# A nanobody against the helical face of a UPF0147 protein

Our target was DRN87_00025, a small UPF0147 family protein from the TACK group of archaea. The site lay on a face built from helices, where aromatic and aliphatic side chains sat among lysines and glutamates.

The target sequence: MPRKISKEEIKQRIEEAVKILNTIANNRQIPRNIRRTAEETINLLHDESLTPATRAASAIQAIENMAYDPNMPLFARMWVWKAVALLEVIKD

The starting nanobody (VHH): QLQLVESGGGLVQAGGSLRLSCTASGSVTVAGWFRQGPGKEREFVAVIEWDEGRTYYVDSVKGRFTISRDNAKNTLYLQMNSLKSEDTAVYYCAAVGENELFNEYWGKGTRVTVSS

This is the structural model for those sequences.
């Protein structure tokens, strides 16, 4: 059964996911291609022309691609899966 | 502070099975298993998102290992089937708490030895 969440909780979850993505984007120990993907995903999450569910679903796809990149450092993998956990409850 | 306690390790023959458990002292959002074999770096094994149950595995264990959780017991499991000598390692439970974004917590590990 999908969880029902408020508009305030949706905004909070997006902002928390953005905090994680900013940490990735600014961590020089993380490869440049992954940092670039994190930046693009932040822009997507802020794209008000898309519904929150569309933003979340598209962001999750990008975050999963980062998690499976063989060059993603182990220390950052728990962060990206936390970001997925924050966003995956955001549904139409 | 979140505490994680692993159990279920031991000695098993190749082809055998073991089930690892990890009990958390508080609510978690993401939990998983990592392992460190002799002379190797610690590596990712499996992870589960706690609420929705989405799972991810390293390729070498897909089809053999199953990660799961029991919300009522606040416990993470790893069912390991068709064990190989290459699976010999200390297995660590790791988790991120509900109110945290970056701090992960680790258990002390449980040893799994797979003999031929």
């Amino acid at each position: 059964m999908p969880r029902k969440i408020s508009k305030e909780e949706i905004k909070q979850r997006i902002e928390e996911a953005v905090k994680i993505l900013n940490t990735i984007a600014n961590n020089r120990q993380i490869p440049r291609n992954i940092r670039r993907t994190a930046e693009e995903t932040i822009n997507l999450l802020h794209d008000e022309s898309l519904t929150p569910a569309t933003r979340a679903a598209s962001a999750i796809q990008a975050i999963e691609n980062m998690a499976y990149d063989p060059n993603m450092p182990l220390f950052a993998r728990m962060w990206v899966w936390k970001a997925v956990a924050l966003l995956e409850v955001i549904k139409d | 502070q979140l505490q994680l306690v692993e159990s279920g390790g031991g000695l098993v023959q190749a082809g055998g099975s073991l089930r690892l458990s990890c009990t958390a002292s508080g609510s978690v959002t993401v939990a998983g298993w990592f392992r460190q074999g002799p002379g190797k770096e610690r590596e990712f094994v499996a992870v589960i998102e706690w609420d929705e149950g989405r799972t991810y595995y390293v390729d070498s264990v897909k089809g053999r290992f199953t990660i799961s959780r029991d919300n009522a017991k606040n416990t993470l499991y790893l069912q390991m089937n068709s064990l190989k000598s290459e699976d010999t390692a200390v297995y660590y439970c790791a988790a991120v708490g509900e109110n945290e974004l970056f701090n992960e917590y680790w258990g002390k590990g449980t040893r799994v030895t797979v003999s031929s």

Residues are numbered sequentially along each chain, so the nanobody's positions do not follow an antibody numbering scheme. All the structures and effects were computed, and none was confirmed by experiment. A script chose the mutations, and each candidate was compared with the parent sequence, meaning the best design up to that point.

## The binder's loops on the helical face

We begin in CDR3, the binder's third variable loop, with Val96 to Tyr. The valine rested against the target's Met78 and Lys82. This mutation was disfavored by the calculation, and the candidate could not be placed reliably on the target. A tyrosine ring was probably too bulky for the space between those two side chains.

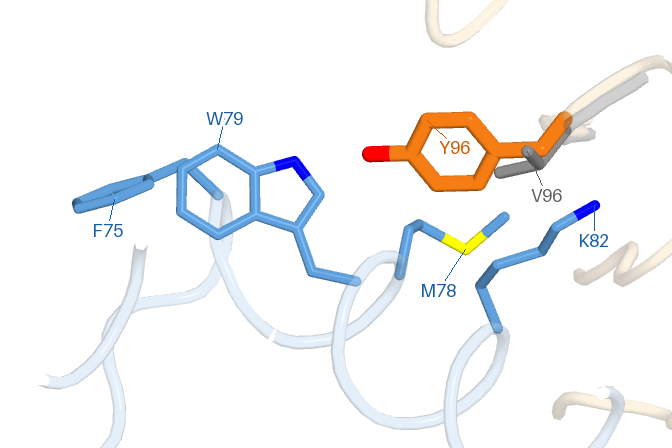
Val96 to Tyr laid onto the parent's pose, with the old side chain in gray, the new one in orange, and the target's Phe75, Met78, Trp79 and Lys82 in blue. In every panel, a dashed line is a polar contact in that particular model; a bond that most other predictions lack is treated as absent in the text.

In CDR2, the next candidate changed Glu52 to Lys, reversing a charge that lay against the target's Glu88 and Val89. The predicted effect was negative. No trustworthy arrangement of the complex emerged, so the contacts offered no explanation. You might expect a lysine to suit a neighboring glutamate, but opposite charge alone was apparently not enough.

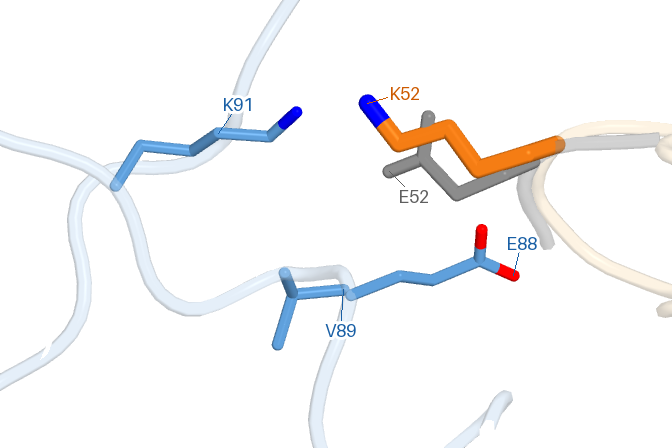
Glu52 to Lys beside the target's Glu88, Val89 and Lys91.

Over in CDR1, Val30 to Met lengthened a side chain nestled among the target's Met78, Trp81 and Lys82. It was predicted to be deleterious, and the binder's position became uncertain. Both residues are hydrophobic, which suggests a problem of shape: a recess that accommodated a short, branched valine may have had no room for methionine.

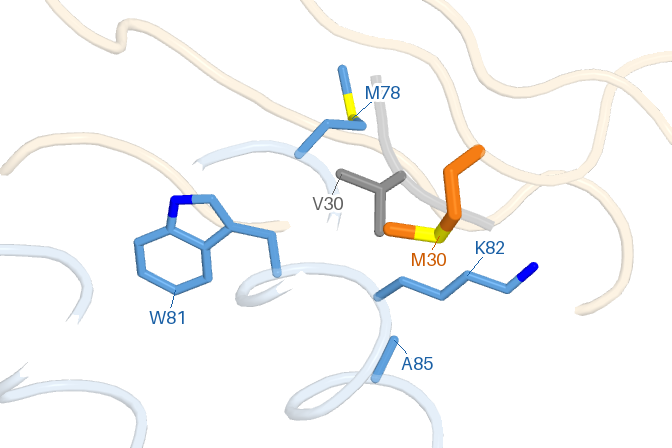
Val30 to Met among the target's Met78, Trp81, Lys82 and Ala85.

Next door came Thr29 to Tyr. The threonine touched the target's Lys82 and formed a hydrogen bond with it. The calculation disfavored the swap and gave no dependable picture of the new contacts. Tyrosine also has a hydroxyl, but holds it much farther from the backbone, where it would be unlikely to make the same bond.

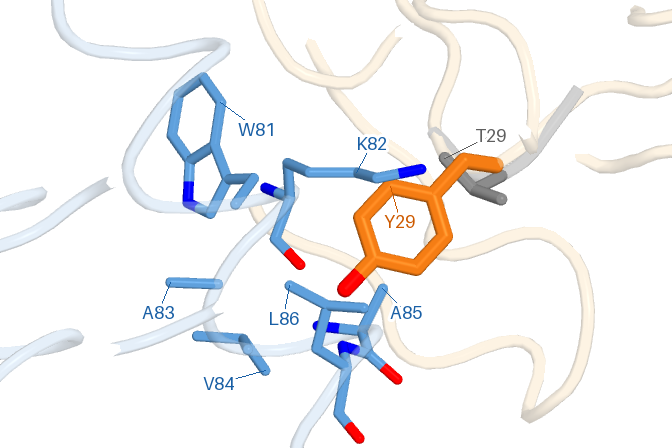
Thr29 to Tyr on the parent's pose, with the target's stretch from Trp81 to Leu86.

The following candidate combined Arg54 to Thr with Phe102 to Leu. The arginine formed salt bridges with the target's Glu64 and Glu88. The phenylalanine lay against the target's Ile20, Thr23 and Trp79, and its backbone was hydrogen-bonded to that tryptophan. Together, the mutations had a negative predicted effect and left the complex poorly defined. The loss of the charge, the ring or both could have been responsible.

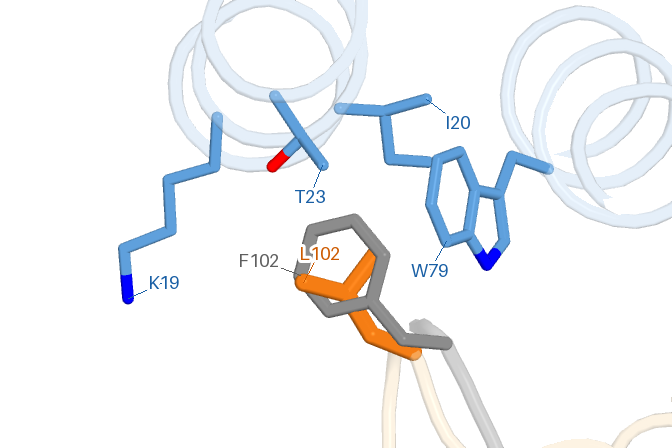
Phe102 to Leu near the target's Lys19, Ile20, Thr23 and Trp79.

## CDR3 and the surface around the target's Lys82

Now consider Glu100 to Met. This binder glutamate reached the target through a hydrogen bond from its backbone to Lys82. The mutation was predicted to be deleterious, with no reliable placement of the binder. Methionine has the same backbone atoms, so the contact did not explain the result, although an effect on the loop's shape or charge was possible.

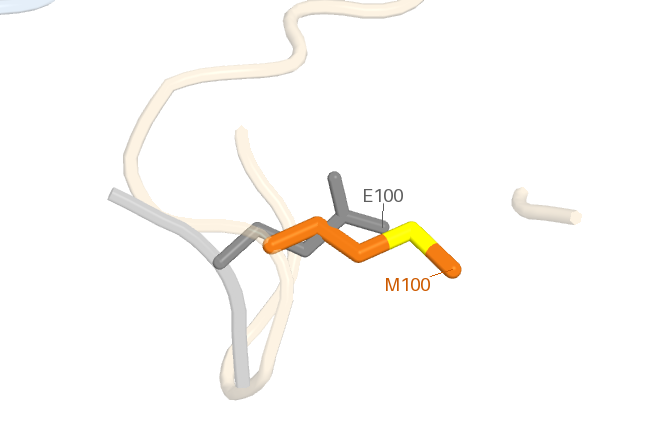
Glu100 to Met on the parent's pose, with no target residue near enough to draw.

One position along, Leu101 to Asp replaced a side chain that leaned on the target's Glu16, Lys19 and Ile20. This candidate was disfavored by the calculation, and its contacts could not be read with confidence. Glutamate and lysine have hydrocarbon stems beneath their charged tips. With the isoleucine, those stems plausibly made a greasy surface that a short, charged aspartate could not cover.

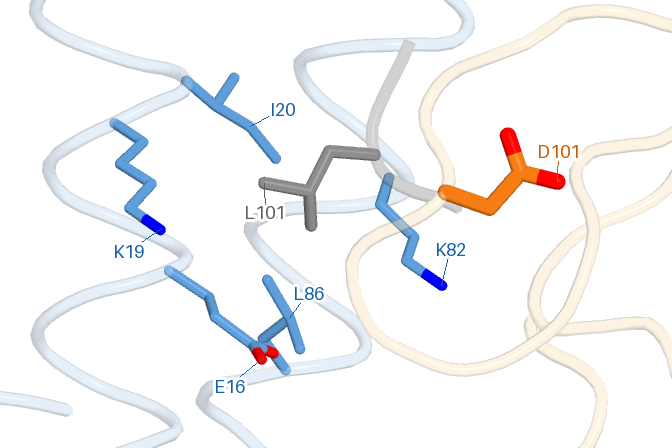
Leu101 to Asp on the parent's pose, with the target's Glu16, Lys19, Ile20, Lys82 and Leu86.

Glu98 to Trp altered another binder residue whose backbone was hydrogen-bonded to the target's Lys82. Its predicted effect was negative, and no well-defined complex resulted. The contacts again left the cause open. The large ring may have disturbed the loop, or the acid may have been useful near a lysine.

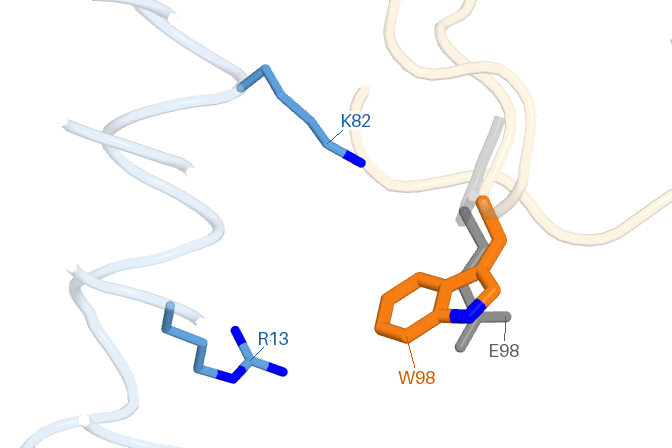
Glu98 to Trp on the parent's pose, with the target's Arg13 and Lys82.

Then came Val96 to Ile, at the valine that touched the target's Met78 and Lys82. This mutation was favored by the calculation, and the candidate became the parent sequence. Isoleucine kept both contacts and also reached the target's Trp79. One extra carbon seemed to fill a space that tyrosine had overfilled. Elsewhere, the binder's Phe44 shifted from the target's Trp81 to Arg77, while the binder's Glu52 left the target's Val89 and brought its charge close to Glu88.

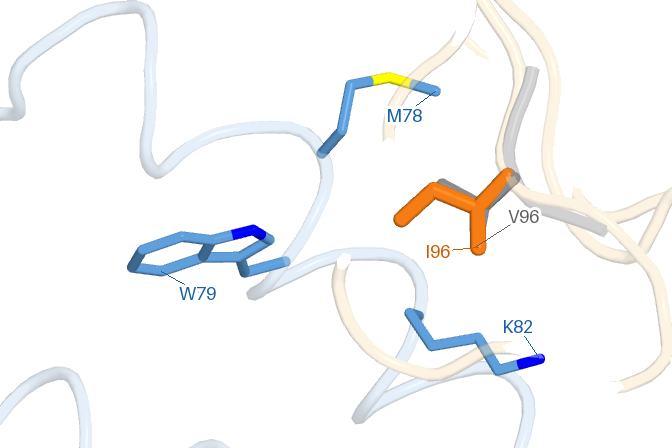
Val96 to Ile with the target's Met78, Trp79 and Lys82.

With Ile96 in place, Phe102 to Glu substituted an acid for the ring lying on the target's Ile20, Thr23 and Trp79. It was predicted to be strongly deleterious, and the binder had no convincing position on the target. Burying a carboxylate means stripping away its water, and this largely nonpolar patch probably offered little in return.

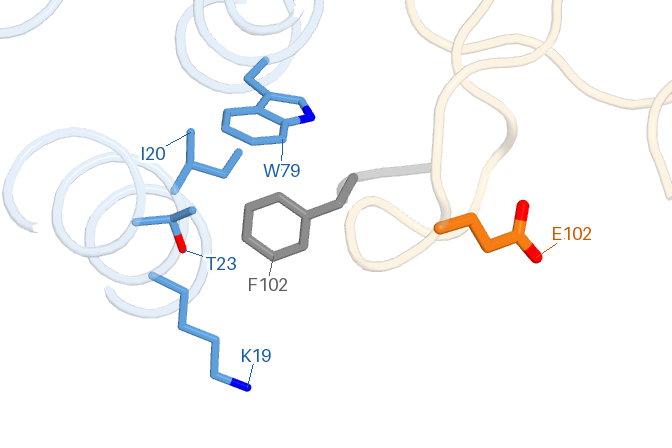
Phe102 to Glu on the parent's pose, with the target's Lys19, Ile20, Thr23 and Trp79.

## The flanks at the target's Glu88 and Ile20

Back in CDR2, the mutation was Glu52 to Ser. In the parent sequence, this glutamate made a salt bridge with the target's Lys91 but also sat near the like charge of the target's Glu88. The predicted effect was large and positive, and the serine was carried forward. It formed a hydrogen bond with Glu88, while the binder's Glu49 gained contact with the target's Val84, and its Phe102 with the target's Lys19. Trading repulsion for a hydrogen bond apparently outweighed the lost salt bridge. Recall that lysine had also removed the acid here, so a short, neutral side chain seemed to matter.

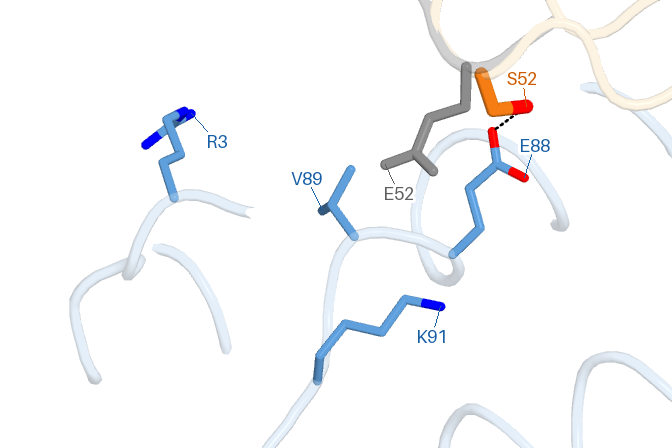
Glu52 to Ser with the target's Arg3, Glu88, Val89 and Lys91.

Another candidate paired Ala31 to Met with Phe102 to Glu. The alanine only grazed the target's Met78, whereas the phenylalanine now covered the target's Lys19, Ile20, Thr23 and Trp79. The calculation strongly disfavored the pair and could not settle on a complex. The glutamate had already been costly alone and may have sufficed here, so we learned little about the methionine.

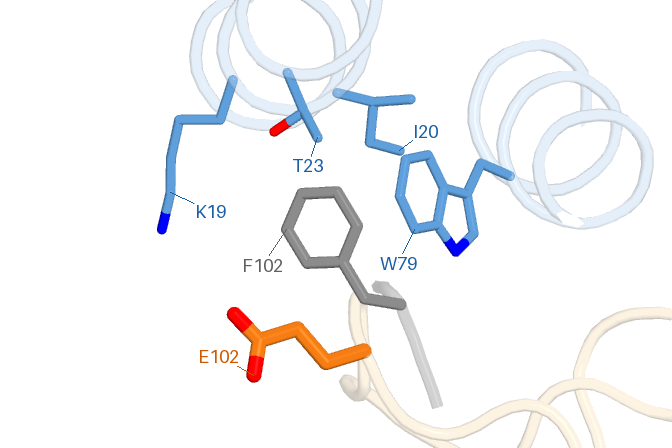
Phe102 to Glu beside the target's Lys19, Ile20, Thr23 and Trp79.

What about Glu49 to Leu? This binder glutamate lay across the target's Val84, Ala85 and Glu88, with the two acids close together. The mutation was predicted to be highly beneficial and joined the parent sequence. Leucine touched the same residues, and the binder's Phe44 regained its contact with the target's Trp81. The likely gain was twofold: the repulsion disappeared, and a hydrophobic side chain now faced valine and alanine.

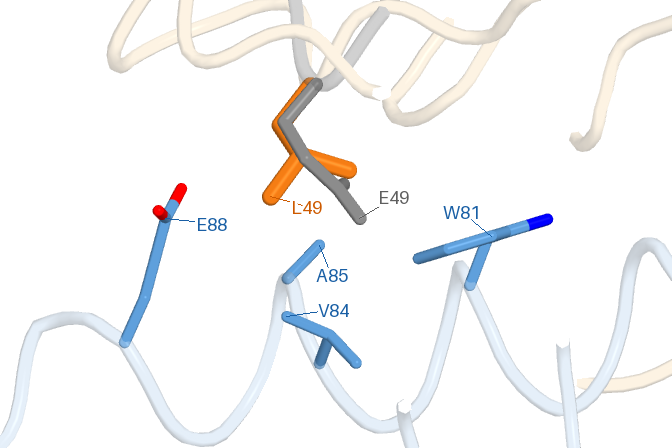
Glu49 to Leu with the target's Trp81, Val84, Ala85 and Glu88.

Leu101 to Asp then came up again on this new background, where the leucine still rested on the target's Glu16, Lys19 and Ile20. The predicted effect was strongly negative. Aspartate made no lasting contact with the target. The binder also lost the hydrogen bond from Thr29 to the target's Lys82, along with the contacts of Phe44 and Leu49 with the target's Trp81 and Glu88, respectively. Such scattered losses suggested that Leu101 helped seat the whole nanobody.

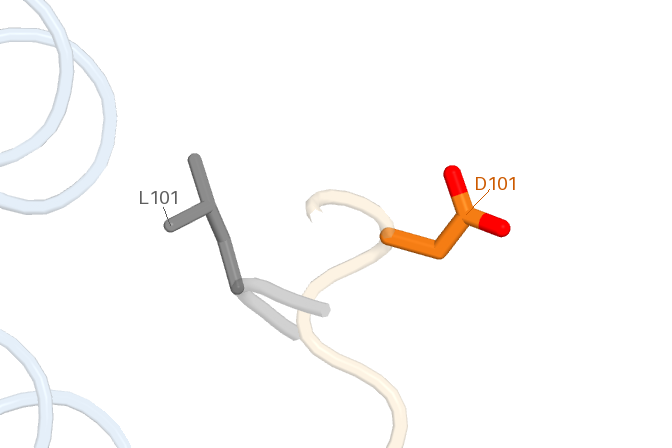
Leu101 to Asp with the parent binder laid onto the new pose, and no target residue near enough to draw.

## Around the target's Trp79 and Trp81

Two aromatic residues changed together in Tyr56 to Gln and Phe102 to Trp. The tyrosine was hydrogen-bonded to the target's Glu64 and lay against that residue, Tyr68 and Trp81. The phenylalanine touched the target's Ile20, Thr23 and Trp79. This candidate was heavily disfavored by the calculation.

Glutamine stayed against the target's Tyr68 and Trp81 and formed a hydrogen bond to the latter, but lost Glu64. The new tryptophan kept the backbone bond to the target's Trp79 and touched Lys19, Ile20 and Trp79, though not Thr23. The binder's Phe34, Phe44 and Ala94 also lost contacts, while its Leu49 reached the target's Trp81. Either mutation could have unsettled the fit.

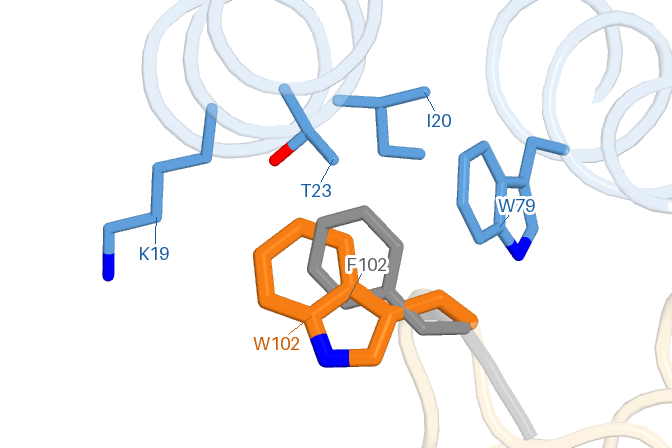
Phe102 to Trp with the target's Lys19, Ile20, Thr23 and Trp79.

Asp51 to Asn and Glu104 to Thr together removed two acids from the binder. The aspartate, initially paired with the target's Arg3, had no consistent partner by now. The glutamate touched the target's Met78 and Trp79 and was hydrogen-bonded to the tryptophan. The pair was predicted to be beneficial, and both mutations were kept. Asparagine likewise found no regular partner, and threonine retained only the contact with Met78, so the contacts did not explain the gain. Reduced negative charge may have helped, but neither mutation was tested alone.

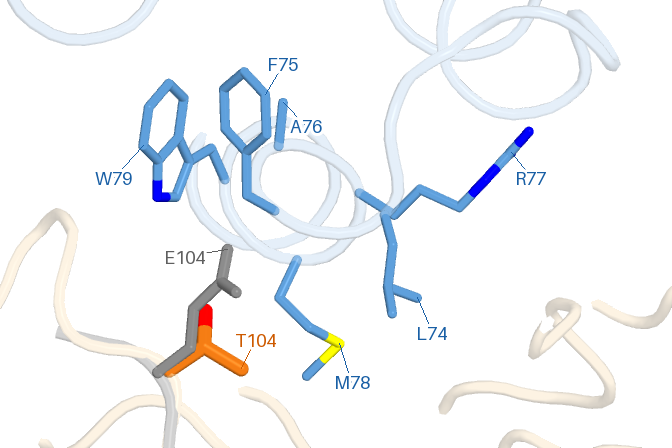
Glu104 to Thr beside the target's stretch from Leu74 to Trp79.

Val30 to Glu arrived together with Tyr56 to Val. The original valine sat among the target's Met78, Trp81 and Lys82, and the tyrosine still met the target's Glu64, Tyr68 and Trp81. The combination was predicted to be severely deleterious.

The new glutamate formed a salt bridge with the target's Lys82 and touched Trp81 and Ala85, but left Met78. Valine at position 56 kept the two aromatic neighbors and lost the bond to the target's Glu64. Among other rearrangements, the binder's Tyr57 lost its backbone hydrogen bond to the target's Tyr68, and its Ile96 parted from the target's Trp79. The salt bridge apparently could not repay these losses, though the blame could not be divided between the mutations.

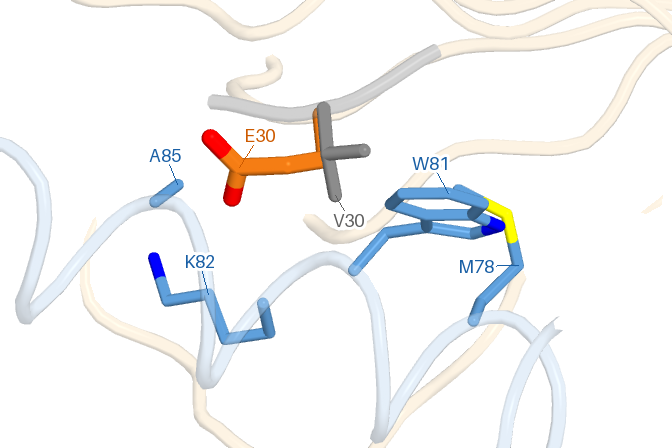
Val30 to Glu among the target's Met78, Trp81, Lys82 and Ala85.

## The interface as a whole

The best candidate in the series carried Glu49 to Leu, Asp51 to Asn, Glu52 to Ser, Val96 to Ile and Glu104 to Thr. The calculation strongly favored it over the starting nanobody and modelled its interface with confidence.

Its sequence: QLQLVESGGGLVQAGGSLRLSCTASGSVTVAGWFRQGPGKEREFVAVILWNSGRTYYVDSVKGRFTISRDNAKNTLYLQMNSLKSEDTAVYYCAAIGENELFNTYWGKGTRVTVSS

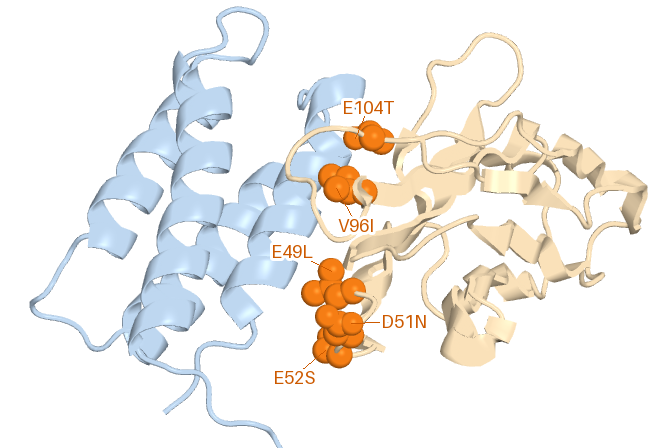
The whole complex, with the target in pale blue, the binder in pale orange, and the side chains that differ from the start as orange spheres.

So what did this target want from a binder? At the center, around the target's Met78, Trp79, Trp81 and Lys82, the predictions favored compact, branched hydrophobic residues: valine at binder position 30 and isoleucine at 96. The binder's Phe34, Phe44, Val47 and Ala94 extended that surface, while its Thr29 and the backbone of Glu100 held the target's Lys82 with hydrogen bonds.

Around the target's Ile20, they favored keeping the binder's hydrophobic Leu101 and Phe102. Beside the target's Glu88, they favored neutral side chains, with leucine at 49 for packing and serine at 52 for a hydrogen bond. The binder's Tyr56, which joined aromatic packing to a bond with the target's Glu64, also looked worth keeping, although it was only ever changed alongside another residue. Asn51 and Thr104 in the binder were supported only as a pair.

The predictions argued against acids at binder positions 49, 101 and 102, either charge at 52, and oversized side chains at 29, 30 and 96. They also disfavored large hydrophobic replacements for the glutamates at 98 and 100. Overall, they favored a snug hydrophobic fit with well-placed hydrogen bonds, and no acid pressed against the target's Glu88.